Substitutions in a nanobody designed against an AlpA family phage regulatory protein

The target was an AlpA family phage regulatory protein from Halieaceae.

Target sequence: MKNIQNSHASPGKSSELPAFISIKQLQAMLGGKSRSTINRWRNDGHLPPPIQIGANTVVWPLEEILQWRDSLIHGGA

Starting nanobody, numbered sequentially: QVQLQESGGGLVQAGGSLRLSCAASGHTSSSRSMGWFRQAPGKEREFVGAISLRDGSTSYADSVKDRFTISRDNAKNTVYLEMNNLKPEDTAVYYCAASRLLNIYLGRERYINYWGQGTQVTVSS

Here is the predicted structure of the unmutated complex.
């Protein structure tokens, strides 16, 4: 039973946002901010800290980014 | 590295008041906010409140809002937790915490870079 079963190609509902996001996904969420801007915000303490999942790879919990974004909206009031 | 030392804990009657102090030493310029967490026996450590070292803004857990006040010395190396109208439920080890984040408004432990050793507060009924 070494053959991979072919599944019928049907676009599923698996495109929901992930629990963790990469820097590229974070850039997109923030309107295309540059990596250097994101890194500055990390270093200046403005952005929630990422989680390191590899030697040079970090991710952010999406929930924390959304809460951080919401706090900027409410703090601006 | 930053070292945090709490003091001012002890035994107090319900309805009473107590002021905790947290003295910071070492490389303190790297810290942008400070705050307090507490851990009651058999419970997870929980956020109590925090203060931004940039602008002095404060945030508090709902359970202590209106009873506890966080302030700091003008020298900015000492943060205080003034606890009023204490209840037996406030009995816990209180930990000072420091963070490189400008604001720890959501009180998550993983945001904390430095912890104190803790000081016991016991509120008798």
């Amino acid at each position: 039973m070494k053959n991979i079963q072919n599944s019928h190609a049907s676009p599923g509902k698996s495109s929901e946002l992930p629990a963790f996001i990469s820097i590229k996904q974070l850039q997109a969420m923030l309107g295309g901010k540059s990596r250097s801007t994101i890194n500055r915000w990390r270093n200046d303490g403005h952005l929630p800290p990422p989680i390191q999942i590899g030697a040079n790879t970090v991710v952010w919990p999406l929930e924390e980014i959304l809460q951080w974004r919401d706090s900027l909206i409410h703090g601006g009031a | 590295q930053v070292q945090l030392q709490e003091s001012g804990g002890g035994l107090v009657q319900a309805g009473g008041s107590l002021r905790l102090s947290c003295a910071a030493s070492g490389h303190t310029s790297s810290s942008r906010s400070m705050g307090w967490f507490r851990q009651a026996p058999g419970k997870e450590r929980e956020f109590v409140g925090a203060i931004s070292l940039r602008d002095g803004s404060t945030s508090y857990a709902d359970s202590v809002k209106d009873r506890f006040t966080i302030s700091r010395d003008n020298a900015k190396n000492t943060v205080y937790l003034e606890m009023n109208n204490l209840k037996p439920e406030d009995t816990a080890v209180y930990y000072c915490a420091a963070s490189r984040l400008l604001n720890i408004y959501l009180g998550r432990e993983r945001y904390i870079n430095y912890w104190g050793q803790g000081t016991q507060v016991t509120v008798s009924s």

All structures and binding outcomes described here were predicted by computation, not measured.

The first mutant carried R110K in the binder's CDR3, and computed binding went down sharply from the starting design. R110 had packed on target P49, hydrogen-bonded to its backbone and formed a salt bridge with target E64. The mutant could not be placed reliably on the target. Lysine retains the charge, so the site probably also needed arginine's broad guanidinium group, which can engage several partners at once.

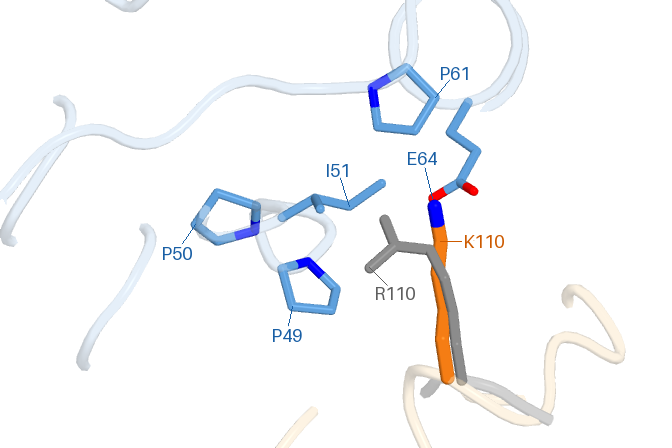
R110K overlaid on the earlier pose near target P49 and E64, with the old side chain gray, the new one orange and target residues blue. These views use one predicted model apiece and draw its polar contacts as dashes; the text follows the consensus of the predictions, so the two can differ.

Combining R110H with Y111H also sent computed binding far down. Y111, the next CDR3 residue, had rested against target P48, P49 and E64 and hydrogen-bonded to E64. No dependable pose emerged. Histidine is shorter than either original residue and mostly uncharged, but the loss could not be assigned to one position.

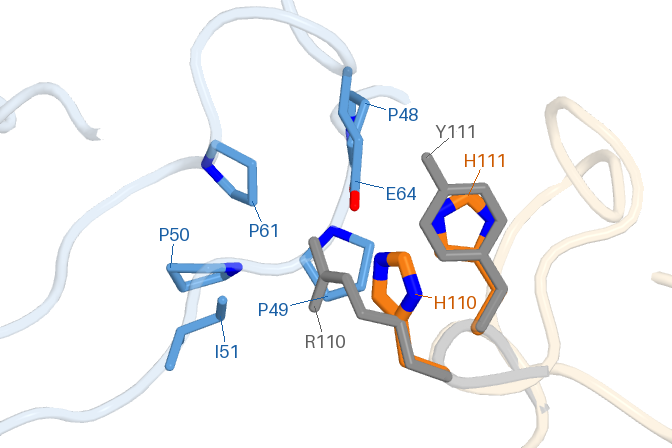
R110H and Y111H overlaid on the earlier pose near target P48, P49 and E64.

With Y111R alone, computed binding again dropped steeply, and the binder's position was uncertain. Although arginine could in principle pair with target E64, it probably made a poor replacement for an aromatic ring against the target's prolines.

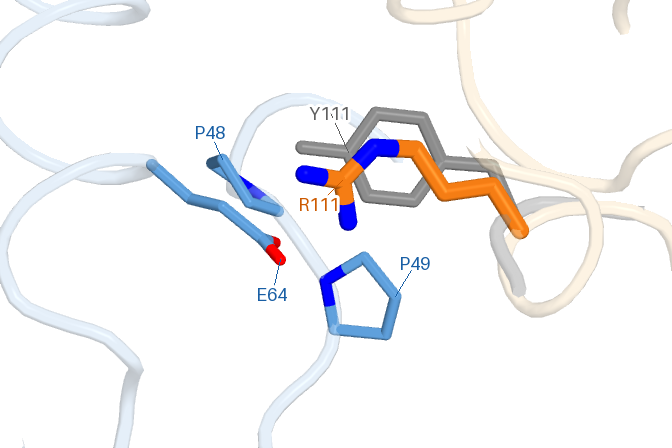
Y111R overlaid on the earlier pose near target P48, P49 and E64.

L102R, also in CDR3, raised computed binding. Leucine had packed on target G45 and H46, with a main-chain hydrogen bond to G45. Arginine preserved these contacts and added a salt bridge to target D44 and a hydrogen bond to its backbone. Reaching this acidic residue plausibly accounted for the gain, and the mutant became the current lead.

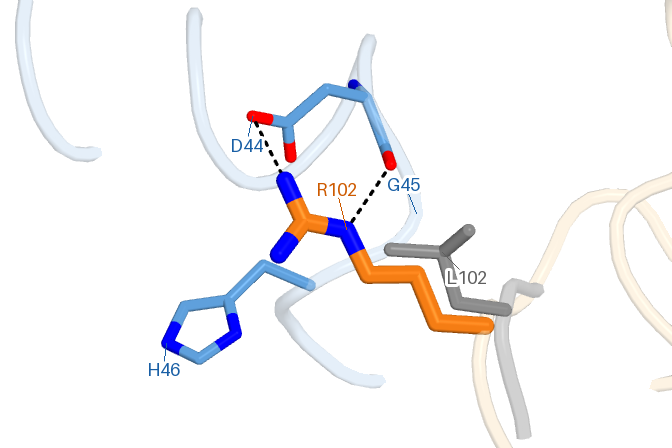
L102R beside target D44, G45 and H46.

Computed binding went down when Y111F was introduced into that lead. Phenylalanine still lay against target P48, P49 and E64 but had no hydroxyl to donate to E64. The comparison suggested that the hydrogen bond contributed beyond the packing of the ring.

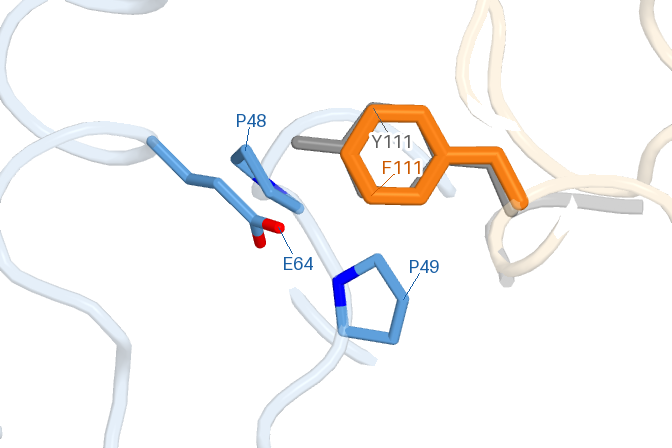
Y111F beside target P48, P49 and E64.

The CDR3 double mutant L101M and R108M lowered computed binding as well. At binder position 101, packing moved from target G45 and P49 to P48 and P49. M108 still touched target E64 but lacked arginine's salt bridges to E63 and E64 and its hydrogen bond to Q67. The missing polar contacts were a plausible cause, although the two substitutions were not separated.

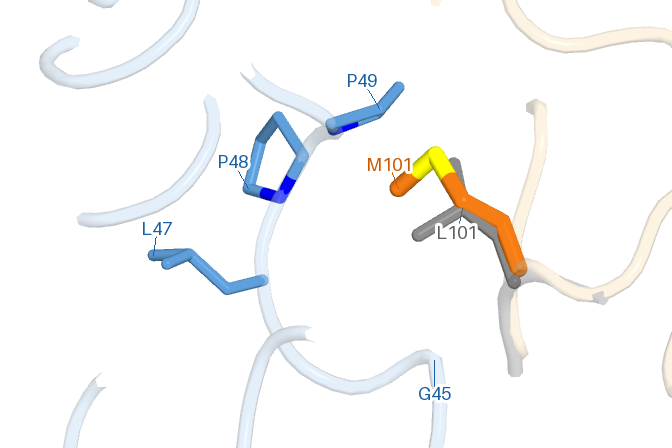
L101M beside target G45, P48 and P49.

R108F by itself brought computed binding down. Like methionine, phenylalanine retained only the packing on target E64, giving up the salt bridges and the bond to Q67. In this setting the ring apparently did not compensate for them.

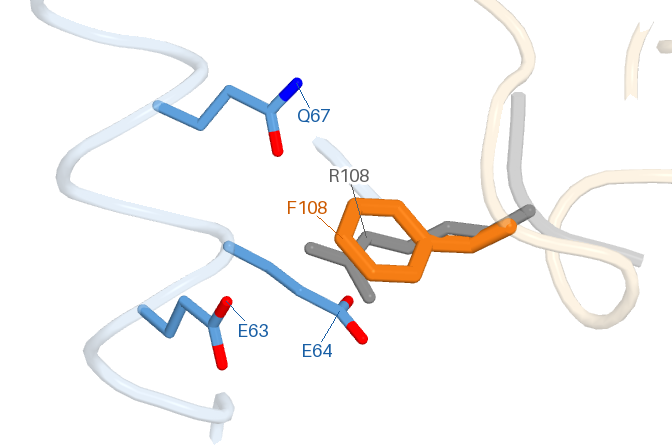
R108F beside target E63, E64 and Q67.

A large fall in computed binding followed R110N, which left no trustworthy pose. In the current lead, R110 contacted target I51 as well as P49 and E64. Asparagine can form hydrogen bonds, but it is neutral and was probably too short to span these residues.

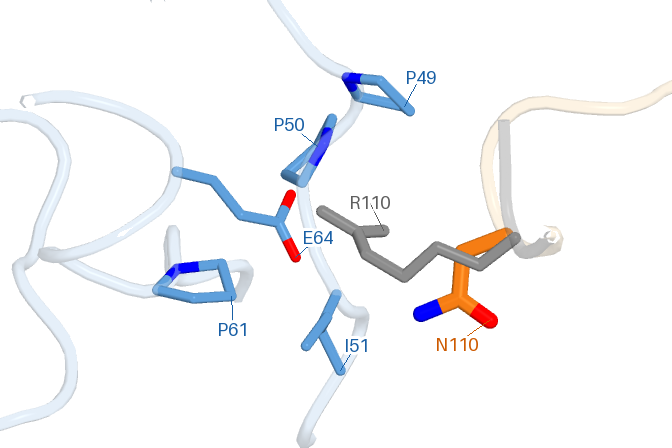
R110N overlaid on the earlier pose near target P49, I51 and E64.

For L101Y, computed binding went down by a wide margin. Tyrosine packed on target G45 and P49 as leucine had, but other contacts changed. Binder R102 lost its main-chain hydrogen bond and packing with G45, and R32 in CDR1 no longer packed on target D44. Binder R100 gained hydrogen bonds to the backbone of target R42 and N43. The larger ring may have disturbed the close fit around G45.

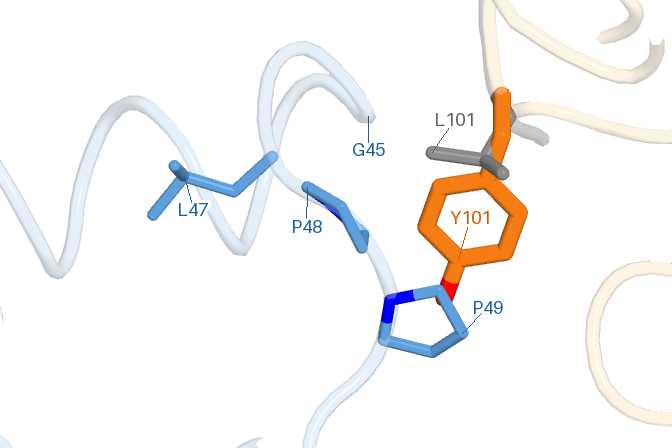
L101Y beside target G45, P48 and P49.

The substitution R102Y cut computed binding heavily. Tyrosine kept the main-chain bond to target G45 and the packing on H46, but lost the packing on G45 and all interaction with D44. This was consistent with a preference for a flexible, positively charged side chain beside that aspartate.

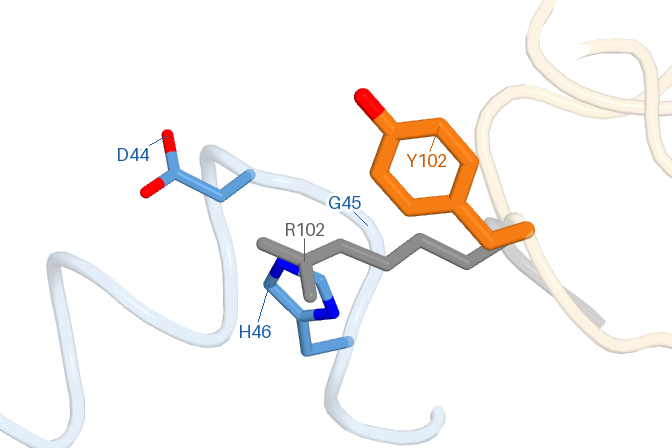
R102Y beside target D44, G45 and H46.

When R108F was paired with Y111W, computed binding went up. W111 maintained tyrosine's packing on target P48, P49 and E64 and its hydrogen bond to E64, as an indole offers both a broad ring and an NH donor. F108 gave up arginine's polar contacts and lay against target E64 and Q67. The pose shifted, bringing binder L101 onto target P48 and binder R110 onto target P61. Because R108F alone had been unfavorable, the gain presumably depended on tryptophan, either independently or in concert with phenylalanine. Both substitutions joined L102R in the current lead.

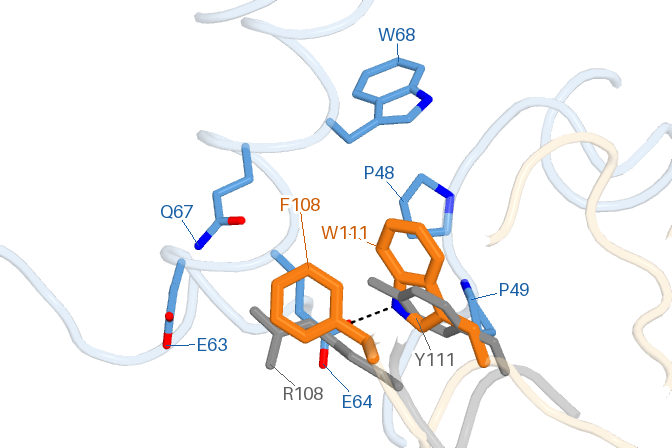
R108F and Y111W beside target P48, P49, E64 and Q67.

On this background, F108L drove computed binding far down, and no reliable complex was predicted. Phenylalanine had covered target E64 and Q67, and the smaller, branched leucine may have fitted that helical surface less well. Those contacts alone did not explain so large a loss.

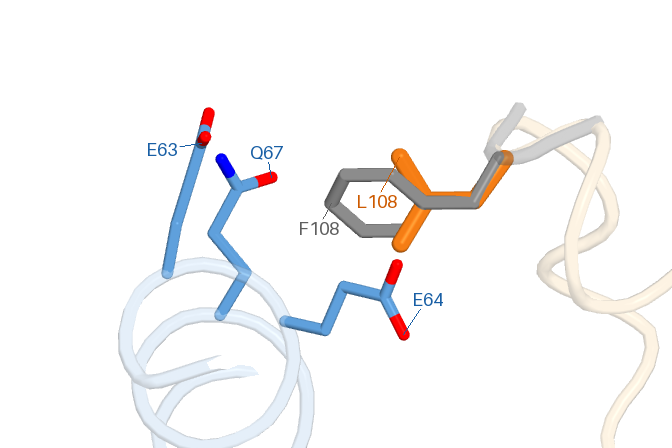
F108L overlaid on the earlier pose near target E63, E64 and Q67.

Computed binding also fell steeply with W111E, again without a well-defined pose. The substitution removed both the ring that packed on target P48 and P49 and the donor to target E64. It also introduced a negative charge that E64 would be expected to repel.

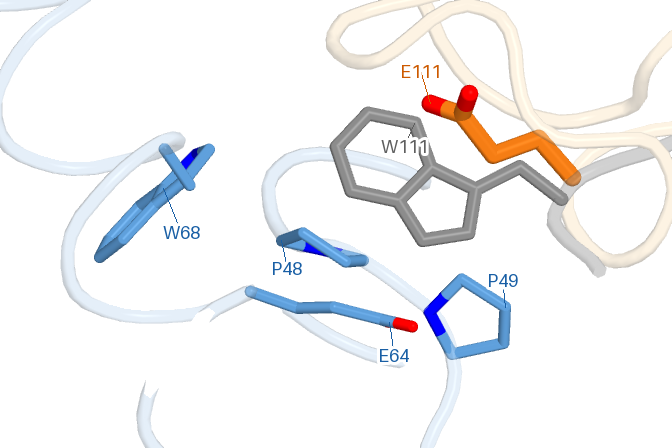
W111E beside target P48, P49 and E64.

In CDR2, S52R took computed binding up. Serine had made no persistent contact, whereas arginine hydrogen-bonded to the backbone of G75 and G76 near the target's C-terminus. Binder N103 gained a hydrogen bond to target S71, and binder I104 a main-chain bond to G76. Binder F108 extended its packing to target E63, while binder L106 came away from target Q67. The long side chain may have held the target's tail against CDR3, and the substitution was carried into the current lead.

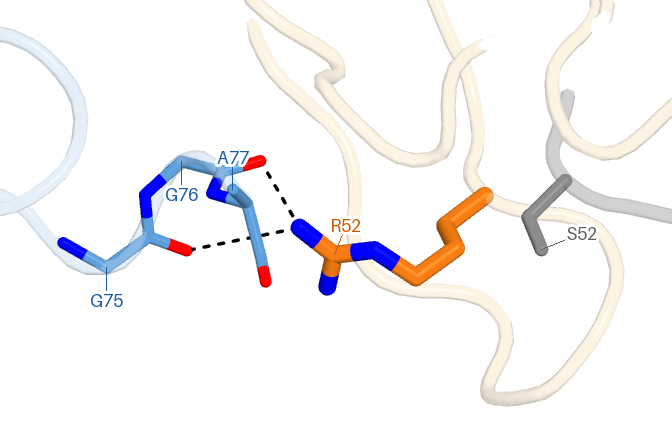
S52R beside target G75, G76 and A77.

Introducing Y105R and R110Y together in CDR3 produced a large drop in computed binding. Y105 had packed on target S71 and G76. R110 had by then been hydrogen-bonding to the backbone of target P49 and P50, packing on P49, I51 and P61, and pairing with E64. The mutant had no credible pose. The earlier replacements of R110 made that change a likely contributor, but the effect of Y105R remained unknown.

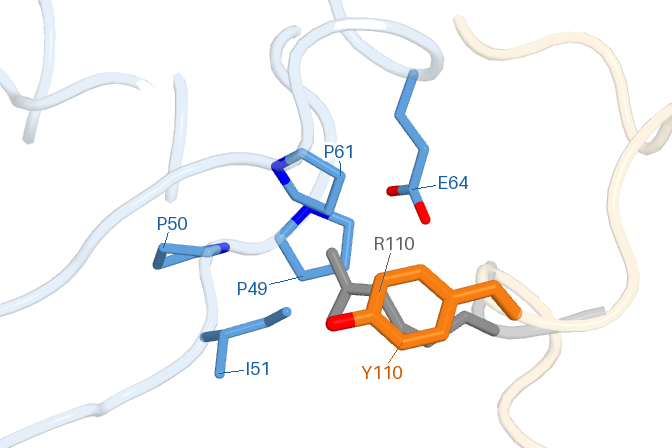
R110Y overlaid on the earlier pose near target P49, P50, I51, P61 and E64.

L101Y was tested again, now in the current lead, and computed binding went down. Tyrosine touched target G45 and P49 but lacked leucine's contact with P48, and the pose moved. Binder Y105 gained a hydrogen bond to target S71, and binder L106 packed on target W68. However, the binder lost the bonds from N103 to S71 and from I104 to G76, along with the packing of R32 on G45. As before, the ring seemed to unsettle contacts beyond its own site.

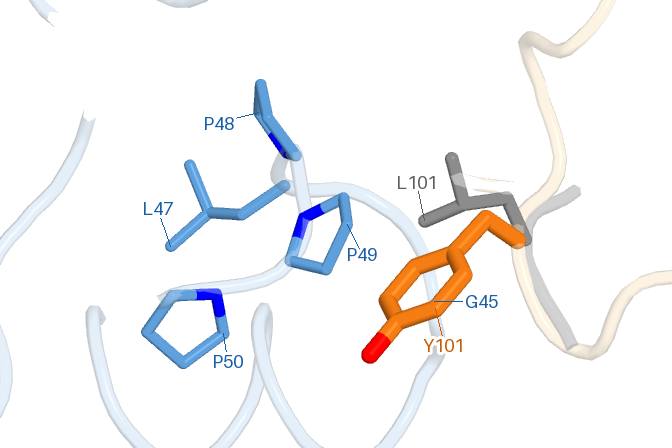
L101Y near target G45, P48 and P49, with the old binder overlaid on the new pose.

R52T reduced computed binding. Threonine, like the original serine, made no lasting contact, so the bonds to target G75 and G76 disappeared. The accompanying contacts of binder N103, I104 and F108 went with them, and binder L106 returned to target Q67. This reversal supported the inference that arginine's reach helped organize the target's tail.

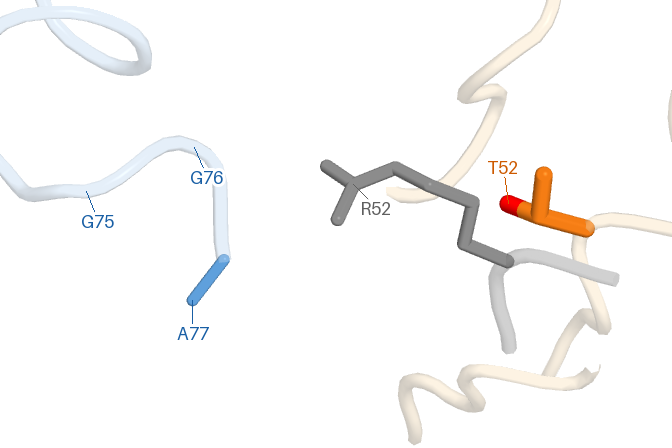
R52T beside target G75, G76 and A77.

The best design overall carried S52R, L102R, R108F and Y111W. Its computed binding was far above that of the starting nanobody, and its interface was predicted with confidence.

Final sequence: QVQLQESGGGLVQAGGSLRLSCAASGHTSSSRSMGWFRQAPGKEREFVGAIRLRDGSTSYADSVKDRFTISRDNAKNTVYLEMNNLKPEDTAVYYCAASRLRNIYLGFERWINYWGQGTQVTVSS

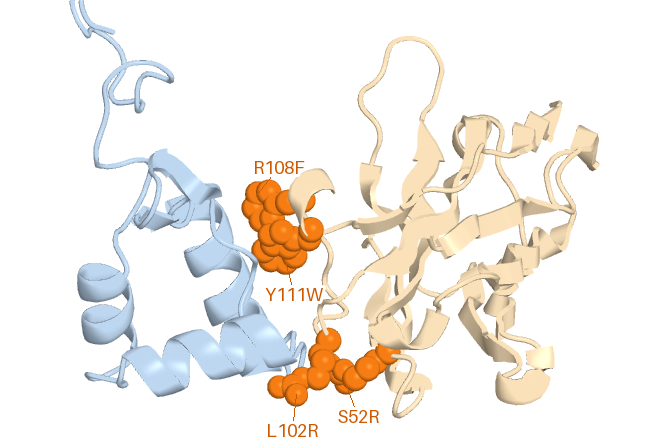
The final complex, with the target pale blue, the binder pale orange and side chains differing from the start shown as orange spheres.

The predictions favored a CDR3 centered on target P48, P49 and E64. Binder position 110 called for arginine, which linked the target's backbone to E64. Position 111 did best with a large aromatic residue able to donate a hydrogen bond to E64. Phenylalanine at 108 suited the helix bearing target E63, E64 and Q67 when W111 was present, whereas arginine was preferred alongside Y111.

Around target G45, the models favored leucine at binder position 101 and arginine at 102, supported by binder R32 bonding to the backbone of target N43 and D44. In the final model R102 contacted only G45, so its earlier salt bridge to D44 was not a fixed feature. At the target's C-terminal end, they favored arginine at binder position 52 to reach G75 and G76, with binder N103, I104 and Y105 engaging S71 and the tail. The predictions argued against replacing R110, against charged residues or a ring without a donor at 111, and against tyrosine at 101 or 102, leucine at 108 and short side chains at 52.